Mutation trials on a nanobody against a bacterial DUF4440 domain-containing protein

Target sequence: MRITRRHLAAAGALALATLPTIAPITARAESADEAAVRKAIDDLSKAMLAADKAKLEALVADQLSYGHSAGRLETKKEFVDVIAGKKTIYKSITLNEPTVSVVGNNAIARHVFVVETETDGKPSQAKVGVMQVWVKDGGNWKLLARQAFRTS

Starting nanobody, numbered sequentially along the chain: QVQLVESGGGSVQAGGSLRLSCAASGSTFIIKNYGWFRQAPGKEREGVAALVLFNGKTYYANSVKGRFTVSLDNAKNTVYLQMNSLKPEDTALYYCAASDDNWVTVLDKDSYNYWGQGTQVTVSA

The predicted pose of the binder on its target:
């Protein structure tokens, strides 16, 4: 008598496959690459706060395009020199609502960038949206592009 | 879209106090920062005090620090400048300014895009 319906177990397995596993909207395990990008983002903020030339150079790609919310663009050399030369001094950096999405050797990061700065002795405050592109180069994640933009 | 109207200016002897008011009207929800500026005859307009709305922080020129206080009455959309221990050097036309940008160089007039007409403060020796 094999009509005990192992098919019912299969139907139960089908219900499991269709109900609980299709909506993984809860927190998921962070991949190793996501963790590395989040660390690199944090290290970049620390390097900016410390005006640490060597760490800034190590964290950004030679091809860096760094865009400010008002539209000014900086190369790697300009970005590093402005900070390491203390033309712009970062007093505080907070990154709110961070997201990281890894796609192969590339990552897209987004956050709200809240900063206190001093440029040529003039204090400034900013709360801007940011998109960043990171690339994996030789096992290390480096910032390739950053664009800040106004938020409503 | 934003209008700013200053009041509370006048004449006072050195050591006295005045409170300036700046009533904001129109599309006030776009305002991100307020500033107070002043211009003495023959001088450039200079930043005096600023208030950044997203974090509530205030900034002051060194010449007024400890004597002037900026504050906001959110319900009335009115920003104030309390001026204590006034000196003849504080004599100027005082302007209220506002910015609709969450990026602001707080005491730099070029960061502000809405301006009032100004109110005169005269401090006699």
């Amino acid at each position: 008598m094999r009509i005990t319906r192992r098919h019912l177990a299969a139907a139960g397995a089908l219900a499991l496959a269709t109900l609980p596993t299709i909506a993984p909207i809860t927190a998921r395990a962070e991949s190793a690459d996501e963790a590395a990008v989040r660390k690199a983002i944090d290290d970049l903020s620390k390097a900016m706060l410390a005006a640490d030339k060597a760490k800034l150079e190590a964290l950004v790609a030679d091809q860096l395009s760094y865009g400010h919310s008002a539209g000014r663009l900086e190369t790697k050399k300009e970005f590093v020199d402005v900070i390491a030369g203390k033309k712009t001094i970062y007093k505080s950096i907070t990154l709110n609502e961070p997201t990281v999405s890894v796609v192969g050797n590339n990552a897209i990061a987004r956050h709200v960038f809240v900063v206190e700065t001093e440029t040529d002795g003039k204090p400034s405050q900013a709360k801007v949206g940011v998109m960043q592109v990171w690339v994996k180069d030789g096992g290390n994640w480096k910032l390739l592009a950053r664009q800040a933009f106004r938020t409503s | 879209q934003v209008q700013l109207v200053e009041s509370g200016g006048g004449s006072v002897q050195a050591g006295g106090s005045l409170r300036l008011s700046c009533a904001a009207s129109g599309s006030t929800f776009i305002i991100k920062n307020y500033g107070w500026f002043r211009q003495a005859p023959g001088k450039e307009r200079e930043g005096v005090a600023a208030l950044v709305l997203f974090n509530g922080k205030t900034y002051y020129a060194n010449s007024v620090k400890g004597r002037f206080t900026v504050s906001l009455d959110n319900a009335k959309n009115t920003v104030y400048l309390q001026m204590n221990s006034l000196k003849p050097e504080d004599t100027a036309l005082y302007y209220c300014a506002a910015s609709d940008d969450n990026w602001v160089t707080v005491l730099d007039k070029d960061s502000y895009n809405y301006w009032g007409q100004g109110t005169q403060v005269t401090v006699s020796a």

All structures and effects on binding are a prediction model's plausible guesses, not measurements.

Trial 1 made V104L+D108N in the nanobody's CDR3. Val104 had a backbone-to-backbone hydrogen bond with the target's Gln125, and Asp108 formed a salt bridge with the target's Lys122. The variant came out far behind the starting design in the prediction, with no reliable placement on the target. Losing the charge pair may have hurt, as may leucine's different shape, but the two were not separated.

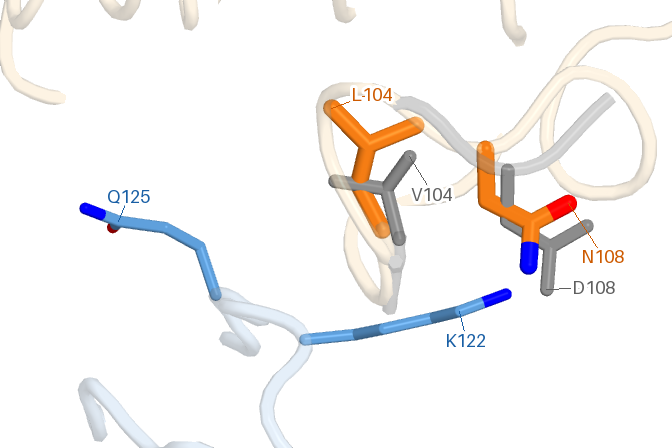
V104L+D108N near the target's Lys122 and Gln125, with old side chains gray, new ones orange and target residues blue. Only one of the repeated predictions is pictured each time, with dashes for its possible hydrogen bonds; the text goes by what most predictions agree on, which may be fewer bonds.

Trial 2 made T105I in CDR3, where threonine rested against the target's Lys122 and hydrogen bonded to its Ser124. Predicted binding was essentially unchanged, and the starting design remained the current lead. Isoleucine touched both residues without the hydrogen bond, suggesting that a similarly branched side chain could stand in for the hydroxyl.

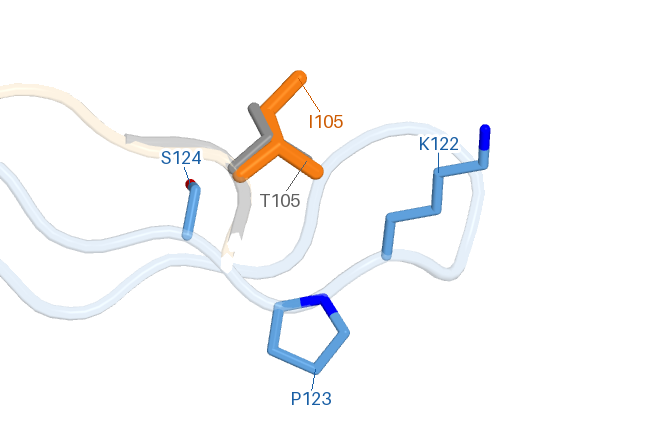
T105I with the target's Lys122, Pro123 and Ser124.

Trial 3 combined K32R+Y59F+N102H, one mutation in each CDR. Lys32 grazed the target's Ser152, Tyr59 lay against and hydrogen bonded to its Gln125, and Asn102 met its Lys127 through both packing and a backbone hydrogen bond. The combination came out ahead in the prediction and became the current lead. Arg32 still only grazed Ser152, and Phe59 kept the packing without the hydrogen bond. His102 kept the backbone bond but now leaned on the target's Thr151. These contacts did not clearly explain the gain or assign it to one mutation.

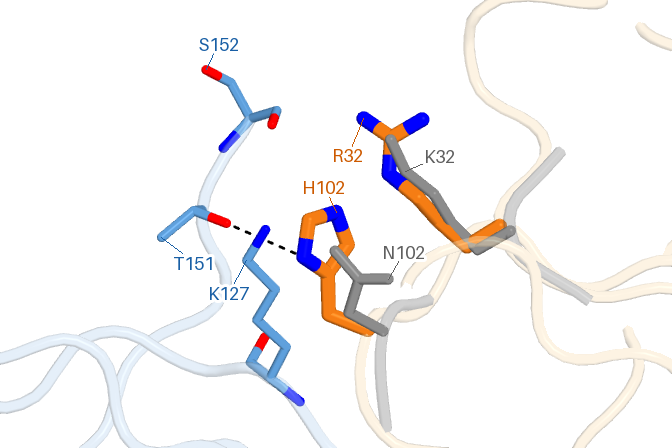
N102H and K32R with the target's Lys127, Thr151 and Ser152.

Trial 4 made F54E in CDR2. The phenylalanine ring lay across the target's Val114, Gln125, Ala126 and Lys127. Predicted binding was sharply reduced, and the mutation was dropped. No dependable complex emerged. Although a lysine was nearby, this patch probably suited a flat, nonpolar ring better than a carboxylate, which is costly to remove from water.

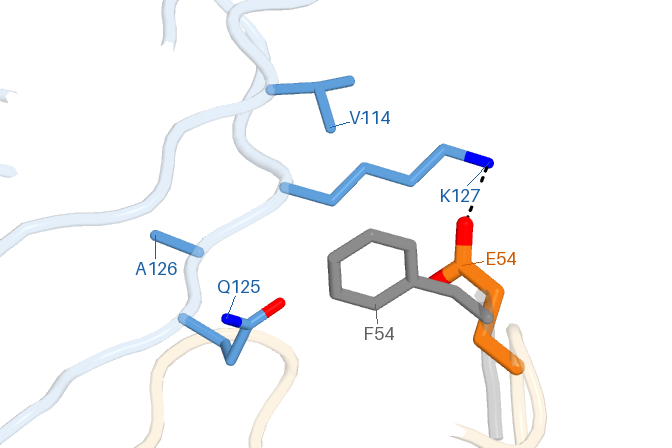
F54E with the target's Val114, Gln125, Ala126 and Lys127.

Trial 5 paired H102V+W103Y in CDR3. His102 had its backbone bond to the target's Lys127 and its contact with Thr151, while Trp103 covered the target's Val115, Ala126 and Val128. Predicted binding was improved, making this the current lead. Val102 kept the backbone bond and nestled against the target's Val128 and Arg150. Tyr103 touched Ala126 and Ser124, hydrogen bonding to the latter. Elsewhere, the nanobody's Asp101 lost its packing and salt bridge with Arg150, and its Arg32 came near that like charge. Valine's preference for an extended backbone and the new hydrogen bond may together have outweighed these costs.

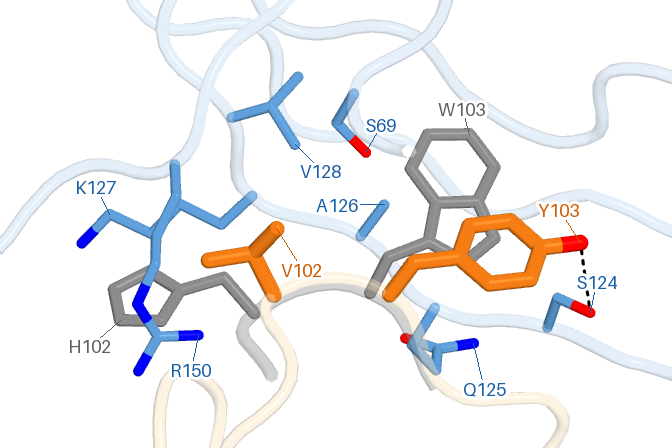
H102V+W103Y with the target's Ser124, Ala126, Lys127, Val128 and Arg150.

Trial 6 made D101K in CDR3, at an aspartate that now only brushed the target's Arg150. The variant was predicted to bind far more weakly and was set aside. Its position on the target was uncertain. The reversal likely added positive charge where Arg150 and the nanobody's Arg32 were already close, so even a marginal contact could matter electrostatically.

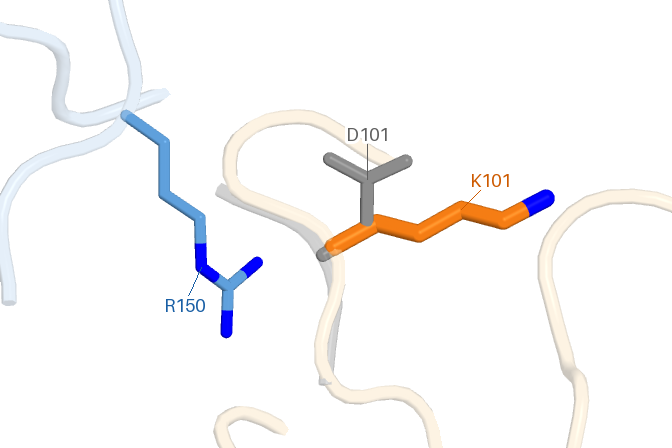
D101K, overlaid on the earlier design's pose, with the target's Arg150.

Trial 7 made F54M, replacing the CDR2 ring that covered the target's Val114 and Gln125 through Lys127. This fell far behind the current lead in the prediction and was not kept. No trustworthy pose was found. Methionine is nonpolar but flexible and narrow, so hydrophobicity alone seemed insufficient without the rigid face of a ring.

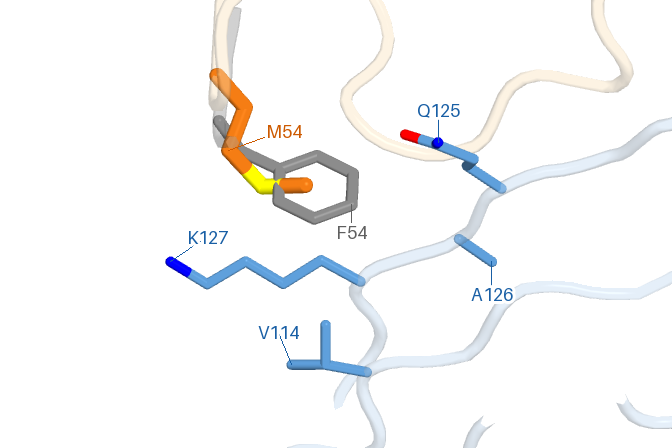
F54M with the target's Val114, Gln125, Ala126 and Lys127.

Trial 8 made R32K, restoring the original CDR1 residue. Arg32 sat near the target's Arg150 and hydrogen bonded to the backbone of its Thr151. Predicted binding was reduced, so arginine stayed. Lysine bonded to the backbone of the target's Ser152 instead. Arginine's longer reach and broad guanidinium group may have held this end of the target better, despite the neighboring like charge.

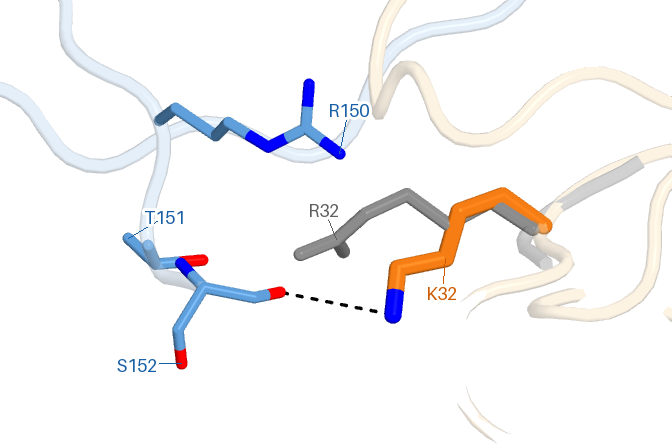
R32K with the target's Arg150, Thr151 and Ser152.

Trial 9 made Y103N+V104Y in CDR3. Tyr103 touched the target's Ser124 and Ala126 and hydrogen bonded to the serine, while Val104 paired with the backbone of its Gln125. The prediction put this variant far behind, and neither mutation was carried forward. Asn103 hydrogen bonded to the target's Ser69 instead. Tyr104 kept the backbone pairing, lay against Gln125 and added a backbone hydrogen bond to Ser124. Those additions perhaps could not replace the ring at 103, though either mutation could have been responsible.

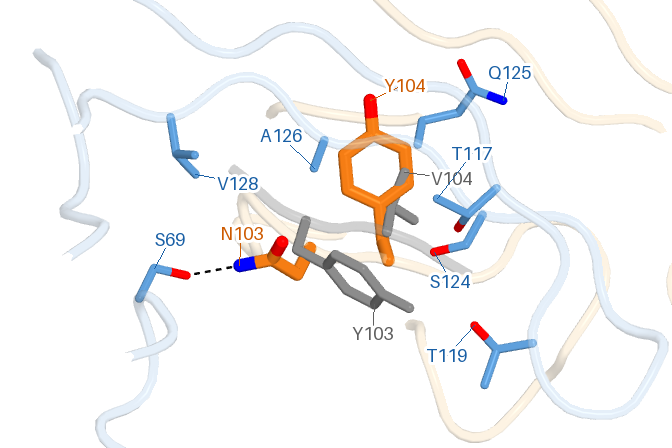
Y103N+V104Y with the target's Ser69, Ser124, Gln125 and Ala126.

Trial 10 made V52G+F59Q in CDR2, where both original side chains pressed against the target's Gln125. Predicted binding was greatly reduced, and the current lead stood. The model could not settle on a bound arrangement. Removing one side chain and making the other flexible and polar probably stripped the nonpolar support around Gln125, with each mutation's share unknown.

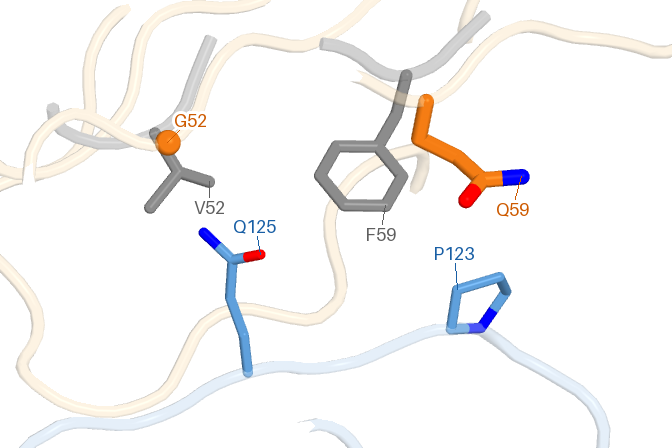
V52G+F59Q with the target's Pro123 and Gln125.

Trial 11 made V104G alone, at the CDR3 residue whose backbone bonded to the target's Gln125. It was predicted to bind much more weakly and was discarded. No reliable pose remained. Glycine can make the same backbone hydrogen bond but is far more flexible, so the branched valine probably helped hold the loop in the extended shape needed to pair with the target's strand.

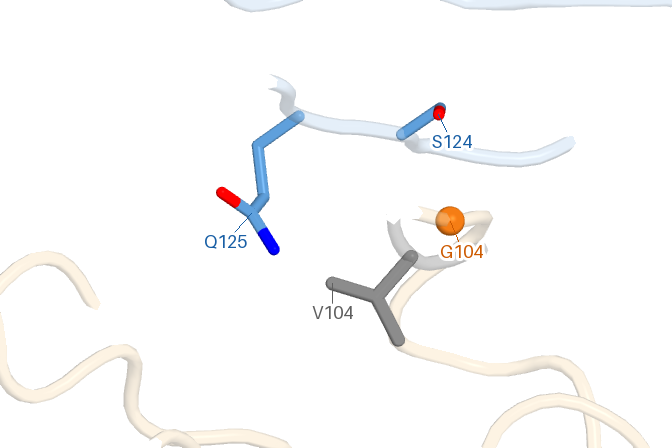
V104G with the target's Ser124 and Gln125.

Trial 12 made F59W in CDR2, where phenylalanine touched only the target's Gln125. Tryptophan came out ahead in the prediction, and this design became the current lead. The larger ring spread over the target's Glu116, Pro123 and Gln125 and hydrogen bonded to Gln125, while the nanobody's Asn55 lost its own bond to that residue. The indole's wider surface and NH donor likely more than covered that loss.

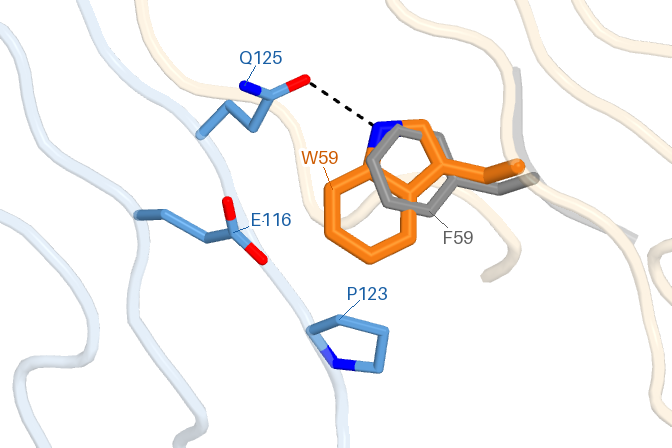
F59W with the target's Glu116, Pro123 and Gln125.

Trial 13 combined W59V+V104L+T105A across CDR2 and CDR3. Trp59 spanned the target's Glu116, Pro123 and Gln125, Val104 paired with the Gln125 backbone, and Thr105 met the target's Lys122 and Ser124. Predicted binding was heavily reduced, and all three mutations were dropped. The complex could not be modelled with confidence. Smaller side chains at 59 and 105 presumably left gaps, and leucine may have disturbed the strand pairing, but no single cause was isolated.

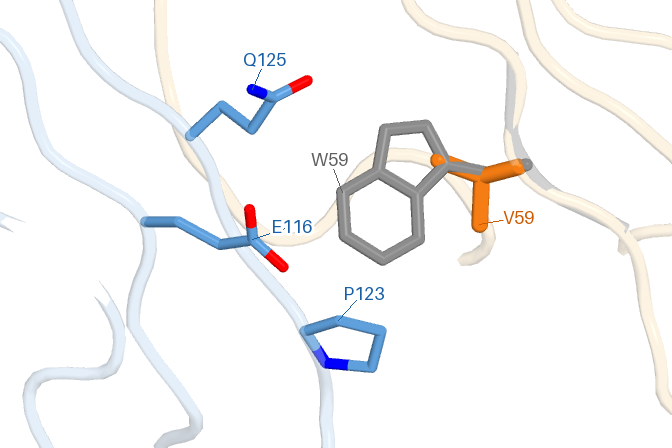
W59V, overlaid on the earlier design's pose, with the target's Glu116, Pro123 and Gln125.

Trial 14 made W59T alone, exchanging the indole that covered the target's Glu116 and Pro123 and bonded to its Gln125. The variant finished far behind in the prediction, so tryptophan stayed. No convincing pose was obtained. Threonine can donate a hydrogen bond but was probably too short to span this surface, which phenylalanine and tyrosine had at least partly covered.

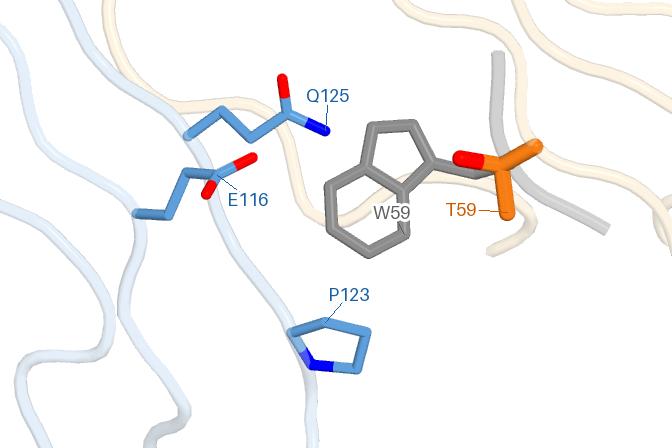
W59T with the target's Glu116, Pro123 and Gln125.

Trial 15 made V52Q+Y103R. Val52 in CDR2 leaned on the target's Gln125, and Tyr103 in CDR3 engaged its Ser124 and Ala126. This pair was predicted to bind far more weakly and was not adopted. Its docking was uncertain. Both mutations put flexible, strongly polar side chains where a valine or a ring had fitted, and either could have disrupted the packing.

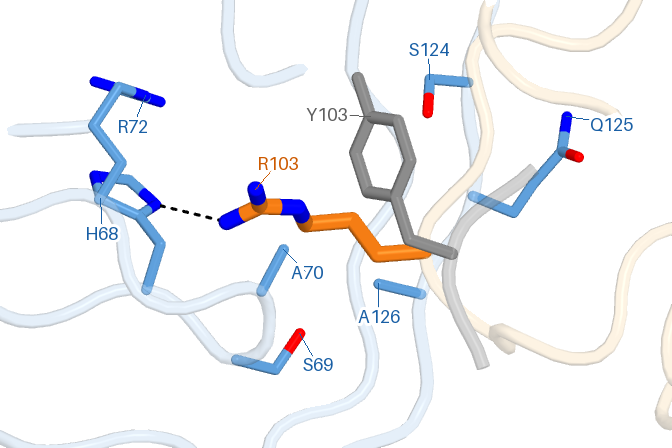
Y103R with the target's Ser69, Arg72, Ser124, Gln125 and Ala126.

Trial 16 made R32W in CDR1, where arginine hydrogen bonded to the backbone of the target's Thr151, close to its Arg150. Predicted binding was strongly reduced, and the current lead was retained. The model gave no dependable placement. Removing the like charge was apparently not enough, and a bulky, rigid ring may have been unable to reach the target's backbone as arginine and lysine had.

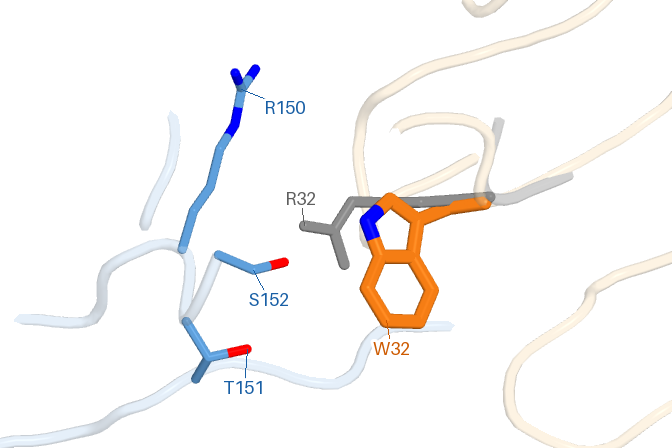
R32W with the target's Arg150, Thr151 and Ser152.

Trial 17 combined W59Y+V102D+Y103W. Trp59 covered the target's Glu116, Pro123 and Gln125. Val102 bonded to its Lys127 backbone and touched Val128 and Arg150, and Tyr103 engaged its Ser124 and Ala126. The combination came out far behind in the prediction and was rejected. Tyr59 held only Gln125. Asp102 kept the packing and formed a salt bridge with Arg150, but lost the backbone bond. Trp103 touched the target's Val115, Thr117 and Ala126, leaving Ser124. The nanobody's Ile30, Phe54 and Asp108 also gained contacts. Together, the lost hydrogen bonds and reduced coverage at 59 may have outweighed all these additions.

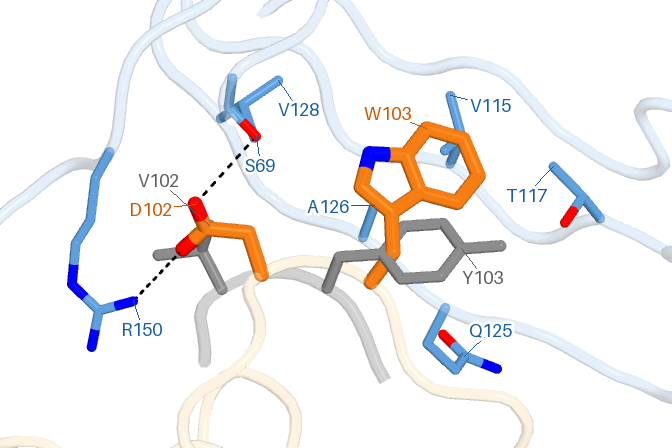
V102D+Y103W with the target's Val115, Thr117, Ala126, Val128 and Arg150.

Trial 18 made F54Y, adding a hydroxyl to the CDR2 ring that lay on the target's Val114, Ala126 and Lys127. Predicted binding was greatly reduced, and phenylalanine stayed. Tyrosine kept Val114 and Lys127 but lost Ala126, while the nanobody's Asp101 regained its salt bridge with the target's Arg150. The hydroxyl may have shifted the ring out of a close fit, though the contacts hardly explained so large a drop.

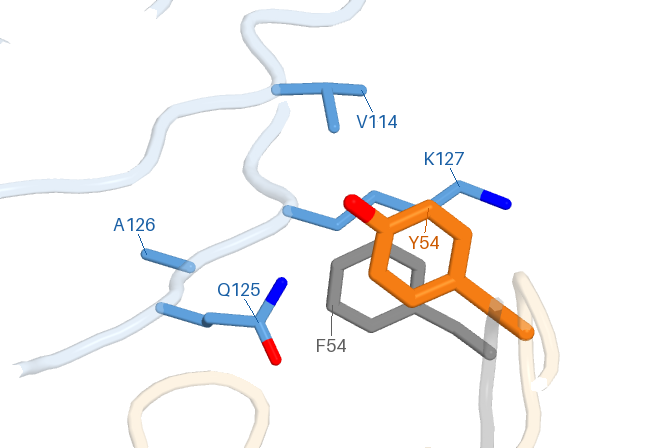
F54Y with the target's Val114, Gln125, Ala126 and Lys127.

The best design overall came from trial 12 and differed from the start by K32R+Y59W+N102V+W103Y. It came out far ahead of the starting nanobody in the prediction, with a confidently modelled interface.

Final sequence: QVQLVESGGGSVQAGGSLRLSCAASGSTFIIRNYGWFRQAPGKEREGVAALVLFNGKTWYANSVKGRFTVSLDNAKNTVYLQMNSLKPEDTALYYCAASDDVYVTVLDKDSYNYWGQGTQVTVSA

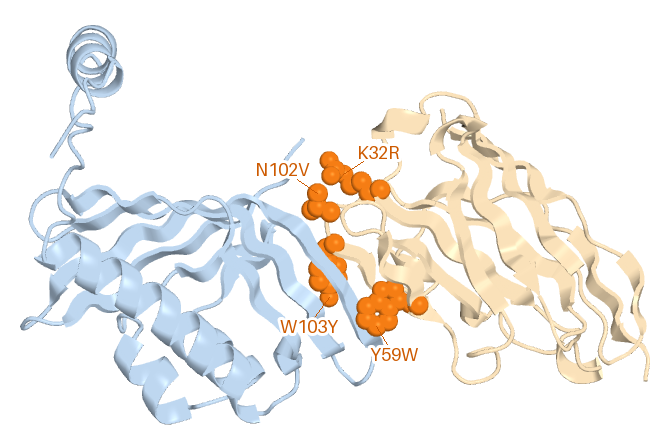
The whole final complex, with the target pale blue, the nanobody pale orange and side chains that differ from the start as orange spheres.

The predictions favored a CDR3 running alongside the target's strand, with the nanobody's Val102, Val104 and Val106 bonding to the backbone of the target's Lys127, Gln125 and Pro123. Valine, branched and suited to strands, appeared especially useful at 104. Between these residues, Tyr103 offered a ring and a hydroxyl to the target's Ser124, while position 105 tolerated threonine or isoleucine. In CDR2, the preferred side chains were phenylalanine at 54 over the target's Val114, Ala126 and Lys127, and tryptophan at 59 over its Glu116, Pro123 and Gln125, with Val52 also supporting Gln125. In CDR1, arginine at 32 was favored for reaching the target's Thr151 backbone. Salt bridges from the nanobody's Lys57 to Glu116 and Asp108 to Lys122 persisted, though neither was tested alone.

The predictions argued against replacing Phe54, even with a close relative, and against shrinking position 59, placing glycine at 104, putting tryptophan at 32 or adding positive charge at 101 near the target's Arg150. Flexible polar residues at 52 and 103 also fared poorly, though only in combinations. New salt bridges did not rescue predicted binding in variants that gave up ring packing or backbone pairing.